# Nanobody against a RelE/ParE family toxin: design notebook

The target was a RelE/ParE family toxin from Bacteroidota, the toxin half of a type II toxin-antitoxin system; the sequence used may be a single domain of it. In such systems, a partner antitoxin normally holds the toxin in check.

Target sequence: MELKFTQYAIAHLVETVELTFSGATMKKREEVMDRVLEATRRLLEWPNAGQVETWMEGREHIYRRLVVGNFKVIYRVDGETIYITDIFDARQNPGRMKG

The site considered here lies mostly on helices. Ile10, Ala11, Val14, Met26, Met33 and Leu37 offer greasy surface, while Glu15, Glu18, Glu30, Asp34 and Glu38 bring negative charge. Gln7 and Arg41 add polar and positive character, and Lys4 and Phe5 come from a neighboring strand. A binder therefore meets oily patches ringed by acids.

The binder was a nanobody, a single antibody domain that usually touches its target through three loops, CDR1, CDR2 and CDR3. Residues are numbered sequentially along each chain.

Starting binder: QVQLQESGGGLVQAGGSLRLSCAASGSIASLYYITWYRQAPGKQREWVATMLFNGIKFYASSVEGRFTLSRDNAKNTVYLQMNSLKPEDTAVYYCNLFSSFKSYWGQGTQVTVSS

This is the structural model for those sequences.
Amino acid sequence: MELKFTQYAIAHLVETVELTFSGATMKKREEVMDRVLEATRRLLEWPNAGQVETWMEGREHIYRRLVVGNFKVIYRVDGETIYITDIFDARQNPGRMKG
Amino acid sequence: QVQLQESGGGLVQAGGSLRLSCAASGSIASLYYITWYRQAPGKQREWVATMLFNGIKFYASSVEGRFTLSRDNAKNTVYLQMNSLKPEDTAVYYCNLFSSFKSYWGQGTQVTVSS
Repeated sequence: MELKFTQYAIAHLVETVELTFSGATMKKREEVMDRVLEATRRLLEWPNAGQVETWMEGREHIYRRLVVGNFKVIYRVDGETIYITDIFDARQNPGRMKG
Repeated sequence: QVQLQESGGGLVQAGGSLRLSCAASGSIASLYYITWYRQAPGKQREWVATMLFNGIKFYASSVEGRFTLSRDNAKNTVYLQMNSLKPEDTAVYYCNLFSSFKSYWGQGTQVTVSS
């Protein structure tokens, strides 16, 4: 199993951490980012651990979500590869998800 | 205010190597990441690789295993080591810095891989 991130997912993670933790130290922002990224690595062992994401029903691929604190990680499994397609604050509108 | 300058491009034969540099000047105030993009004539800009502030690196499938990111903190520079180059890697390569909800672009450096 391989884990790959879209550029959009990486950008959105950084932007969300900057926004949500704007008053926190750099160390705290790094810790939050590391926690989210480490949680995504567990998908290499359990690729179907996330729940099916119903907002994306009818897409070419089945998308799943993994919840890490307030963050929602959107991904799909395609053969031997897990594609992380979005990462955002779960308090945000679900319509901001990208597949 | 941040300014970026790419360098290290040039003409190389297929199978060869180049190292691109992205040097940042000015103040980088907070959490950031550096991204390399490339654009061949008549094509859309393509994501190549990203390095986060904490040193975590991501690569596009087309370059993974051939390209390697590194950083020299003393020089405020990120490098893209490009090995096993193919004609398909021919493009203008741009670095982009994202920090504090601002995006900064370099002017680009030409990479040409001959067959």

All structures and outcomes below are computer predictions, judged at the binding interface; nothing was measured. The starting design had no reliably predicted pose, so its contacts could not be described. Each candidate was built on the current lead, which changed only when a candidate was predicted to be better.

## 1. F53D, F98V, S100L

This candidate combined F53D in CDR2 with F98V and S100L in CDR3. The predicted effect was negative, and the starting design stayed the current lead. The mutations put an acid in place of one aromatic ring, a small aliphatic in place of another, and a greasy side chain in place of a small polar one. Neither version had a trustworthy pose, so the loss cannot be traced to a contact or to any one of the three.

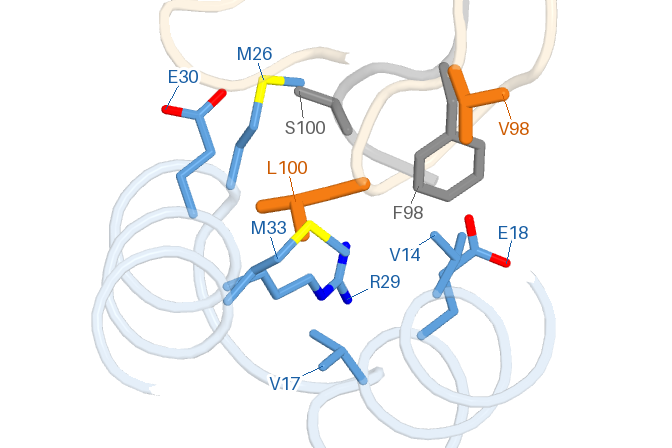
F98V and S100L near target residues Val14, Val17, Glu18, Met26, Arg29, Glu30 and Met33, with the old binder laid onto the new pose; old side chains are gray, new ones orange and the target's residues blue. In every panel, a dashed line is a polar contact in that particular model; the text follows the consensus of the predictions, so the two can differ.

## 2. S30V

The mutation S30V, in CDR1, exchanged a small polar side chain for a small greasy one. It was predicted to be neutral, and the current lead was kept. Without a dependable pose for either serine or valine, the contacts offered no explanation. The result suggests only that this position tolerated the change in polarity.

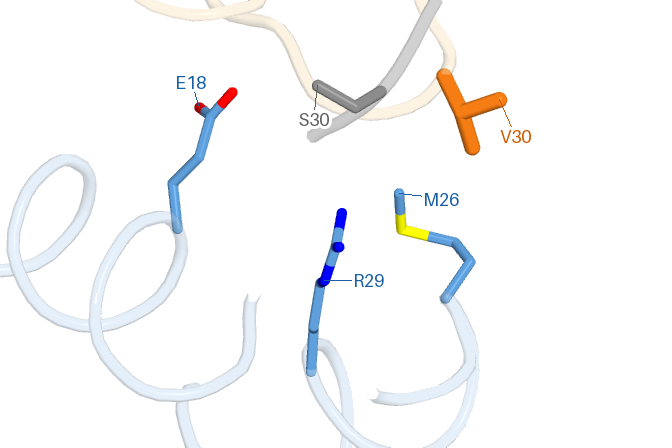
S30V near target residues Glu18, Met26 and Arg29.

## 3. L52Q

In CDR2, L52Q replaced a greasy side chain with a polar one of similar length. The calculation disfavored it, and Leu52 was retained in the current lead. Neither residue could be placed reliably against the target. Loss of greasy character may have mattered, but no contact was available to confirm that.

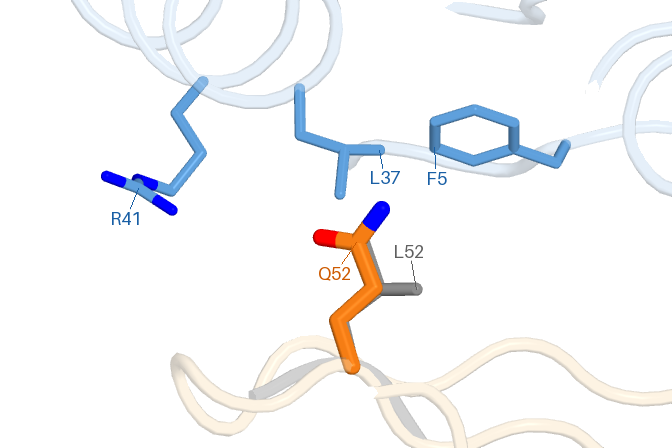
L52Q near target residues Phe5, Leu37 and Arg41, with the old binder laid onto the new pose.

## 4. Y33F, L52Y, F101G

Three loops changed together here: Y33F in CDR1, L52Y in CDR2 and F101G in CDR3. The candidate was predicted to bind more weakly, so none of the three was carried forward. Y33F removed a hydroxyl, L52Y introduced a larger aromatic side chain, and F101G removed a side chain altogether. With no reliable pose before or after, the blame could not be divided among them.

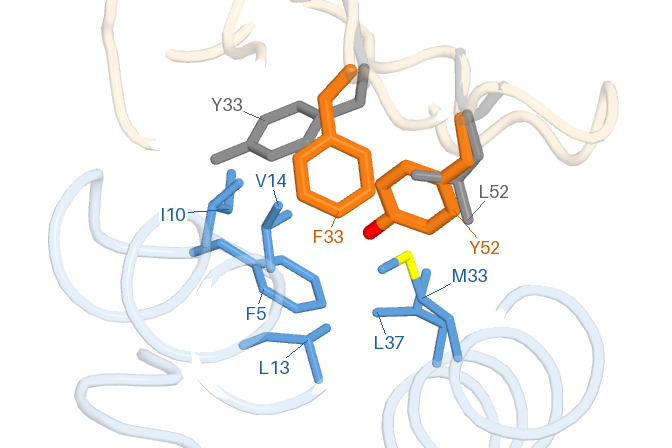
Y33F and L52Y near target residues Phe5, Ile10, Leu13, Val14, Met33 and Leu37, with the old binder laid onto the new pose.

## 5. L52A

L52A was a simple truncation in CDR2, keeping a nonpolar side chain but making it much smaller. It was predicted to be deleterious, and the current lead kept Leu52. As with L52Q, the contacts at this position were unresolved. Alanine's smaller greasy surface is a possible reason for the loss, though an unproven one.

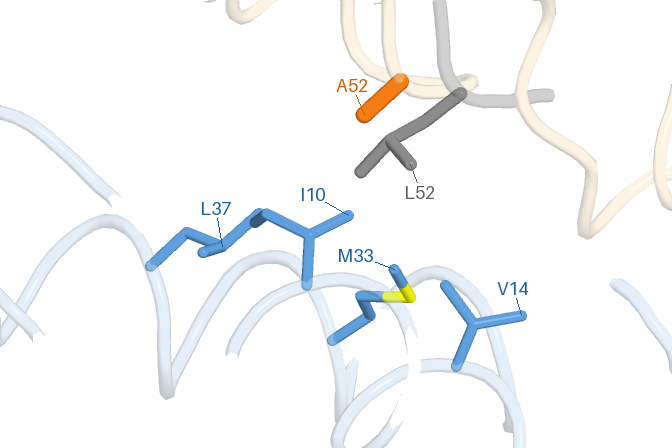
L52A near target residues Ile10, Val14, Met33 and Leu37.

## 6. L31G, Y33F, L52I

This candidate joined L31G and Y33F in CDR1 to L52I in CDR2. The combination was predicted to weaken binding, and the current lead did not change. L31G removed a whole side chain, Y33F a hydroxyl, and L52I altered only the branching of a greasy residue. No trustworthy contacts were available, so it remained unclear which mutation did the harm.

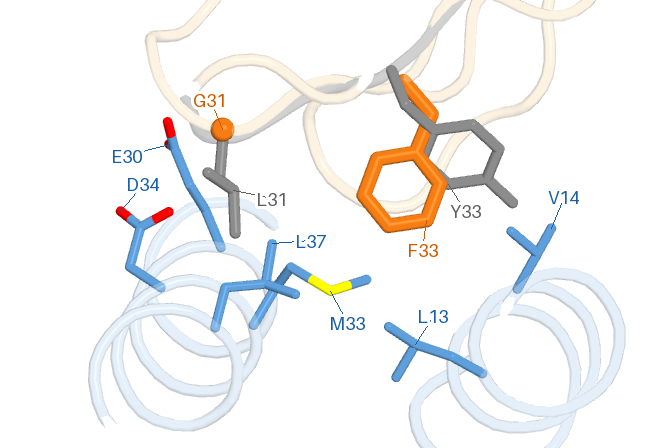
L31G and Y33F near target residues Leu13, Val14, Glu30, Met33, Asp34 and Leu37, with the old binder laid onto the new pose.

## 7. L31V

L31V shortened a greasy CDR1 side chain by one carbon. The calculation showed essentially no change, and Leu31 stayed in the current lead. No dependable contacts were seen for either residue. The two are chemically alike, which fits a neutral result.

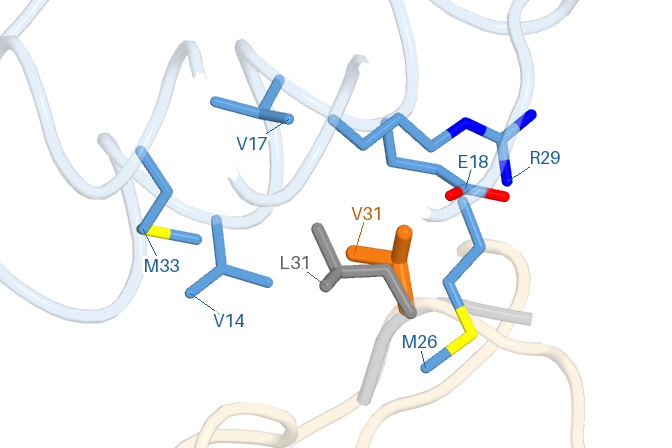
L31V near target residues Val14, Val17, Glu18, Met26, Arg29 and Met33.

## 8. I56W

I56W put a large aromatic residue in CDR2 where a medium-sized aliphatic one had been. It was predicted to strengthen binding and became the current lead. Contacts for Ile56 had not been resolved; Trp56 was modelled with a hydrogen bond to the target's Asp34 while lying against Leu37, Glu38 and Arg41. A likely reason is that tryptophan can offer both a broad surface and a hydrogen bond, whereas an isoleucine side chain can only pack.

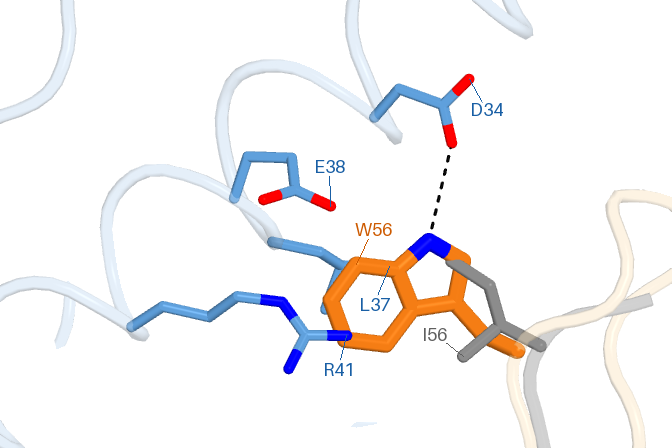
I56W near target residues Asp34, Leu37, Glu38 and Arg41.

## 9. F58L

F58L, also in CDR2, traded an aromatic ring for a smaller aliphatic side chain. It was strongly disfavored by the calculation, and Phe58 stayed. In the current lead, Phe58 nestled against the target's Phe5, Ile10 and Leu37, an oily patch where strand and helices meet. With leucine, the pose was no longer reliable. Leucine is greasy too, so the missing ring may be what counted.

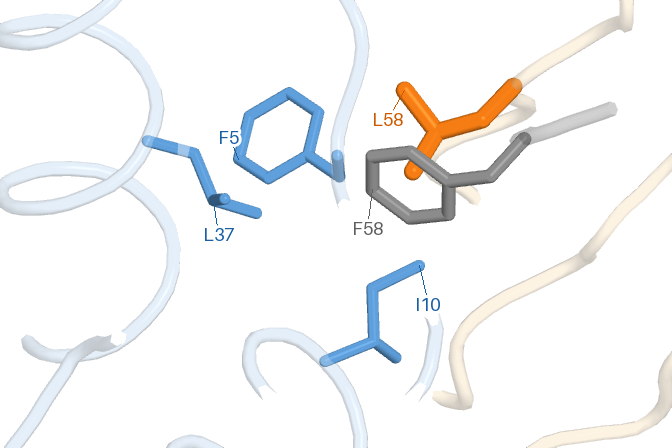
F58L near target residues Phe5, Ile10 and Leu37.

## 10. L31V

L31V was tried on the lead that now carried Trp56. The predicted effect was neutral, and Leu31 was kept. Leu31 had rested on Glu18, Met26 and Arg29 of the target; Val31 kept Glu18 and Arg29 but exchanged Met26 for Val14. Elsewhere, the binder's Leu52 gained packing on Ile10. One modest greasy side chain seems to have stood in for another.

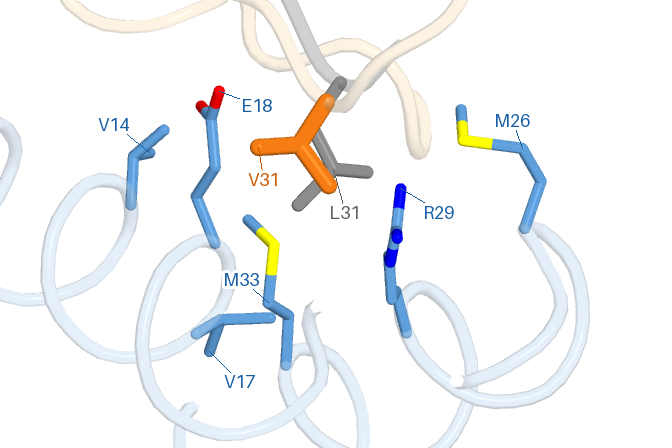
L31V near target residues Val14, Val17, Glu18, Met26, Arg29 and Met33.

## 11. F58M

F58M placed a long, flexible, greasy side chain where the CDR2 ring had been. It was predicted to bind far more weakly, so the current lead kept Phe58. The phenylalanine's packing on Phe5, Ile10 and Leu37 gave way to a pose too uncertain to read. Methionine is nonpolar but not aromatic, so greasiness alone was probably not enough here.

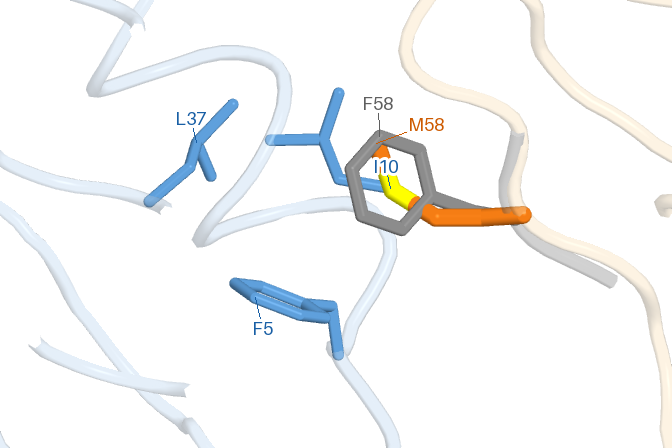
F58M near target residues Phe5, Ile10 and Leu37.

## 12. Y33W, F58W, F101L

This candidate carried Y33W in CDR1, F58W in CDR2 and F101L in CDR3. The predicted effect was strongly negative, and all three mutations were dropped. In the lead, Tyr33 touched Val14, Phe58 covered Phe5, Ile10 and Leu37, and Phe101 lay on Glu18 and Leu19. None of these contacts could be read with confidence afterwards. Tryptophan may be too bulky for the Phe58 site, but the combination cannot show that.

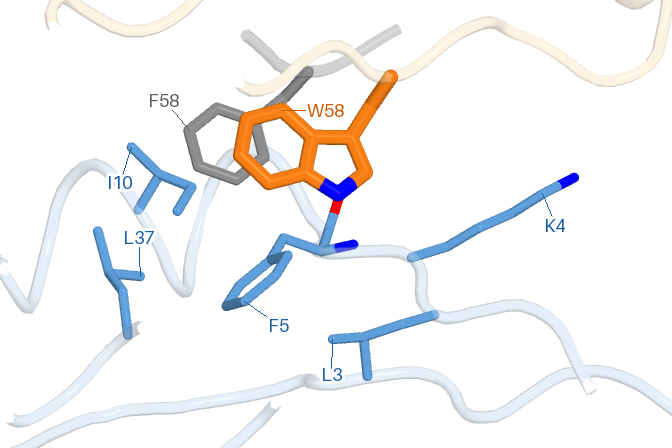
F58W near target residues Leu3, Lys4, Phe5, Ile10 and Leu37.

## 13. F58S

F58S replaced the CDR2 ring with a small polar side chain. The calculation disfavored it by a wide margin, and Phe58 was retained. Phe58 had covered the target's Phe5, Ile10 and Leu37; the serine version gave no dependable pose. Serine is too small and too polar to replace that greasy cover, which probably explains the loss.

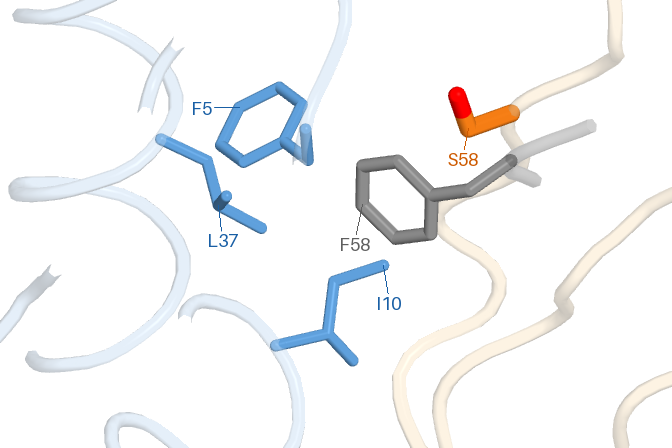
F58S near target residues Phe5, Ile10 and Leu37.

## 14. F53S

F53S made the same type of exchange at another CDR2 position. This candidate was favored by the calculation and became the current lead. Phe53 had packed on Met26, Glu30 and Met33 of the target, while Ser53 formed a hydrogen bond to Glu30. Nearby, Leu52 gained packing on Ile10, and Asn54 gave up a hydrogen bond to Asp34 for packing on Met33. A small polar residue probably suits the charged Glu30 better than a greasy ring does.

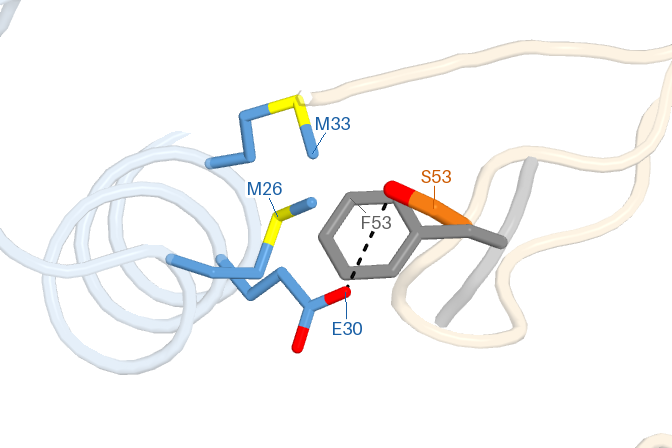
F53S near target residues Met26, Glu30 and Met33.

## 15. F58L

F58L was tested once more, now beside Ser53. It was again predicted to be severely deleterious, and the lead stayed as it was. Phe58 still packed on the target's Phe5, Ile10 and Leu37, and leucine again left no reliable pose. The repeat suggests that the need for the ring did not depend on Phe53.

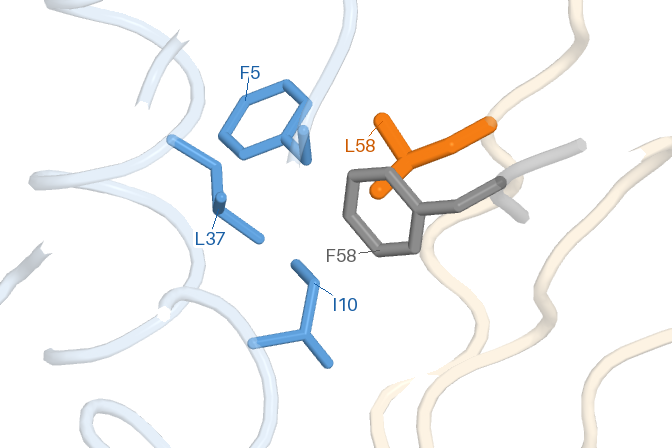
F58L, in the lead carrying Ser53, near target residues Phe5, Ile10 and Leu37.

## 16. F101G

F101G stripped a large aromatic side chain from CDR3. The predicted effect was positive, and the glycine version became the current lead. Phe101 had packed on Glu15, Glu18 and Leu19, whereas Gly101 made only a slight contact with Glu18. Ser30 also lost a hydrogen bond to Glu18, and Phe98 its packing on Glu15. These losses do not explain the gain; perhaps a greasy ring beside two acids was a poor match.

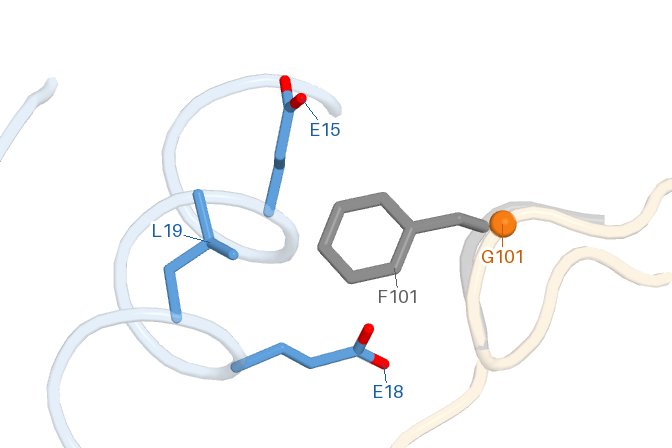
F101G near target residues Glu15, Glu18 and Leu19.

## 17. F98Y

F98Y, in CDR3, added a hydroxyl to an aromatic ring. It was predicted to be beneficial and became the current lead. Phe98 had held no lasting contact with the target, while Tyr98 packed on Val14 and Glu15. The binder's Tyr32 also gained packing on Met26, and Ser53 on Glu30. Tyrosine, both aromatic and polar, seems well suited to a spot where a greasy residue sits beside an acid.

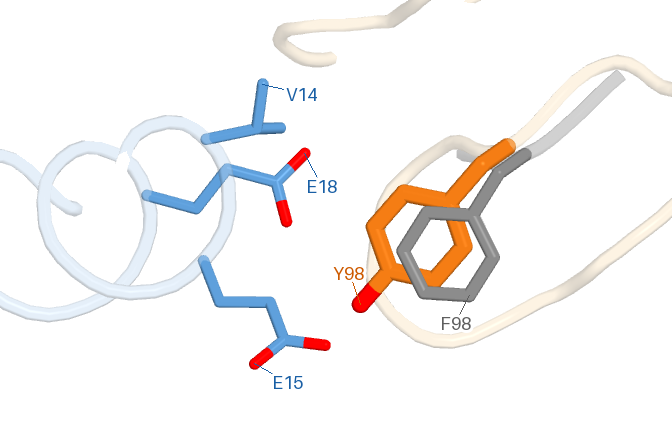
F98Y near target residues Val14, Glu15 and Glu18.

## 18. L31F, Y32S, S99G

Here L31F and Y32S in CDR1 were combined with S99G in CDR3. The candidate was predicted to bind more tightly and became the current lead. Leu31 had packed on Val14, Val17, Glu18, Arg29 and Met33, but Phe31 only grazed Met26. Tyr32's packing on Met26 was replaced by a hydrogen bond from Ser32 to Glu18, and residue 99 touched Glu18 only lightly in either form. Tyr98 gained a hydrogen bond to Glu18, while Tyr37 lost packing on Gln7. The new polar contacts at Glu18 may have helped, but the three mutations were not separated.

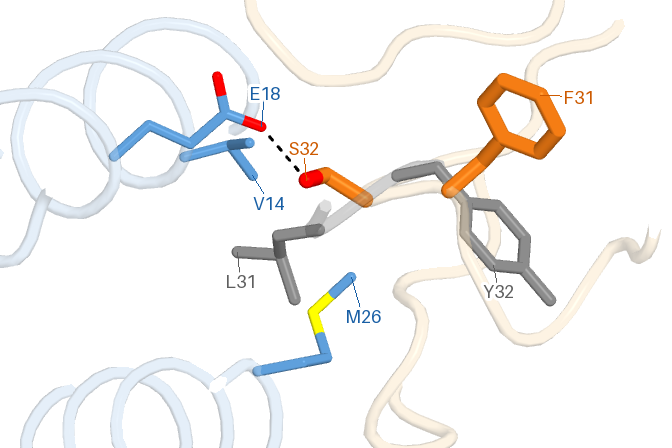
L31F and Y32S near target residues Val14, Glu18 and Met26, with the old binder laid onto the new pose.

## 19. S30N

S30N enlarged a polar CDR1 side chain while keeping it polar. It was predicted to be neutral, so Ser30 stayed. Both serine and asparagine made only a faint contact with the target's Met26. With so little interaction on either side, a flat result is unsurprising.

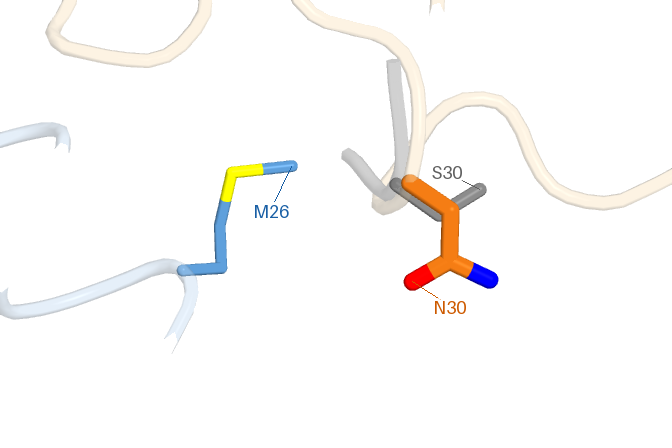
S30N near target residue Met26.

## The final design and what this target wants

The overall best was the candidate from trial 18, carrying I56W, F53S, F101G, F98Y, L31F, Y32S and S99G. It was predicted to be far better than the starting design, with a confidently modelled interface.

Final binder: QVQLQESGGGLVQAGGSLRLSCAASGSIASFSYITWYRQAPGKQREWVATMLSNGWKFYASSVEGRFTLSRDNAKNTVYLQMNSLKPEDTAVYYCNLYGSGKSYWGQGTQVTVSS

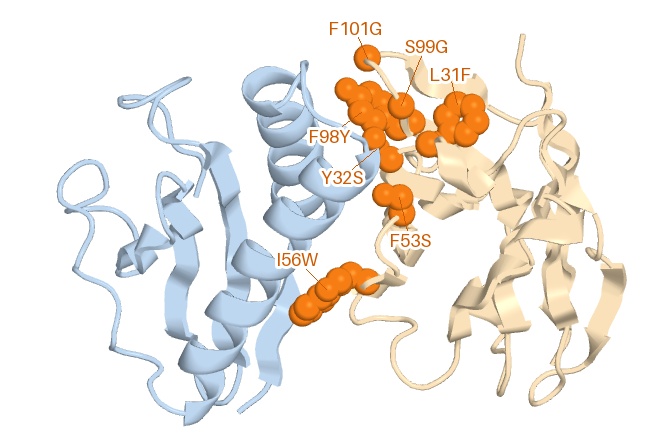
The whole final complex, with the target in pale blue, the binder in pale orange and the side chains that differ from the start as orange spheres.

The predictions favor a binder that covers the target's oily patch with aromatic rings and meets its acids with polar groups. Phe58 is the clearest requirement: it covers Phe5, Ile10 and Leu37, and leucine, methionine and serine each caused a large predicted loss. Tryptophan there also failed, though only alongside other mutations. Next to it, Trp56 is favored over isoleucine, pairing a hydrogen bond to Asp34 with packing on Leu37, Glu38 and Arg41.

Glu30 and Glu18 appear to call for polar partners. Ser53 is favored over phenylalanine and bonds to Glu30, whose backbone also receives a hydrogen bond from the Asn54 side chain. At Glu18, Ser32 and Tyr98 form hydrogen bonds, as does the backbone of Ser100. Tyr98 is favored over phenylalanine, while the benefit of Ser32 was seen only in combination. Around these, Tyr33 packs on Ala11 and Val14, and the framework contributes Trp47 on Gln7 and Ile10, Tyr37 bonded to Gln7, and Glu64 in a salt bridge with Lys4.

The predictions advise against replacing Phe58, and against a bulky ring at position 101, where glycine did better. Leu52 is best left alone, since glutamine and alanine both lost, even though the final pose shows no notable contact for it. Positions 30 and 31 look more forgiving: valine or asparagine at 30, and valine at 31, changed little. An acid at 53 appeared only in a losing combination; so close to Glu30 it would be a doubtful choice, but it was never tested alone.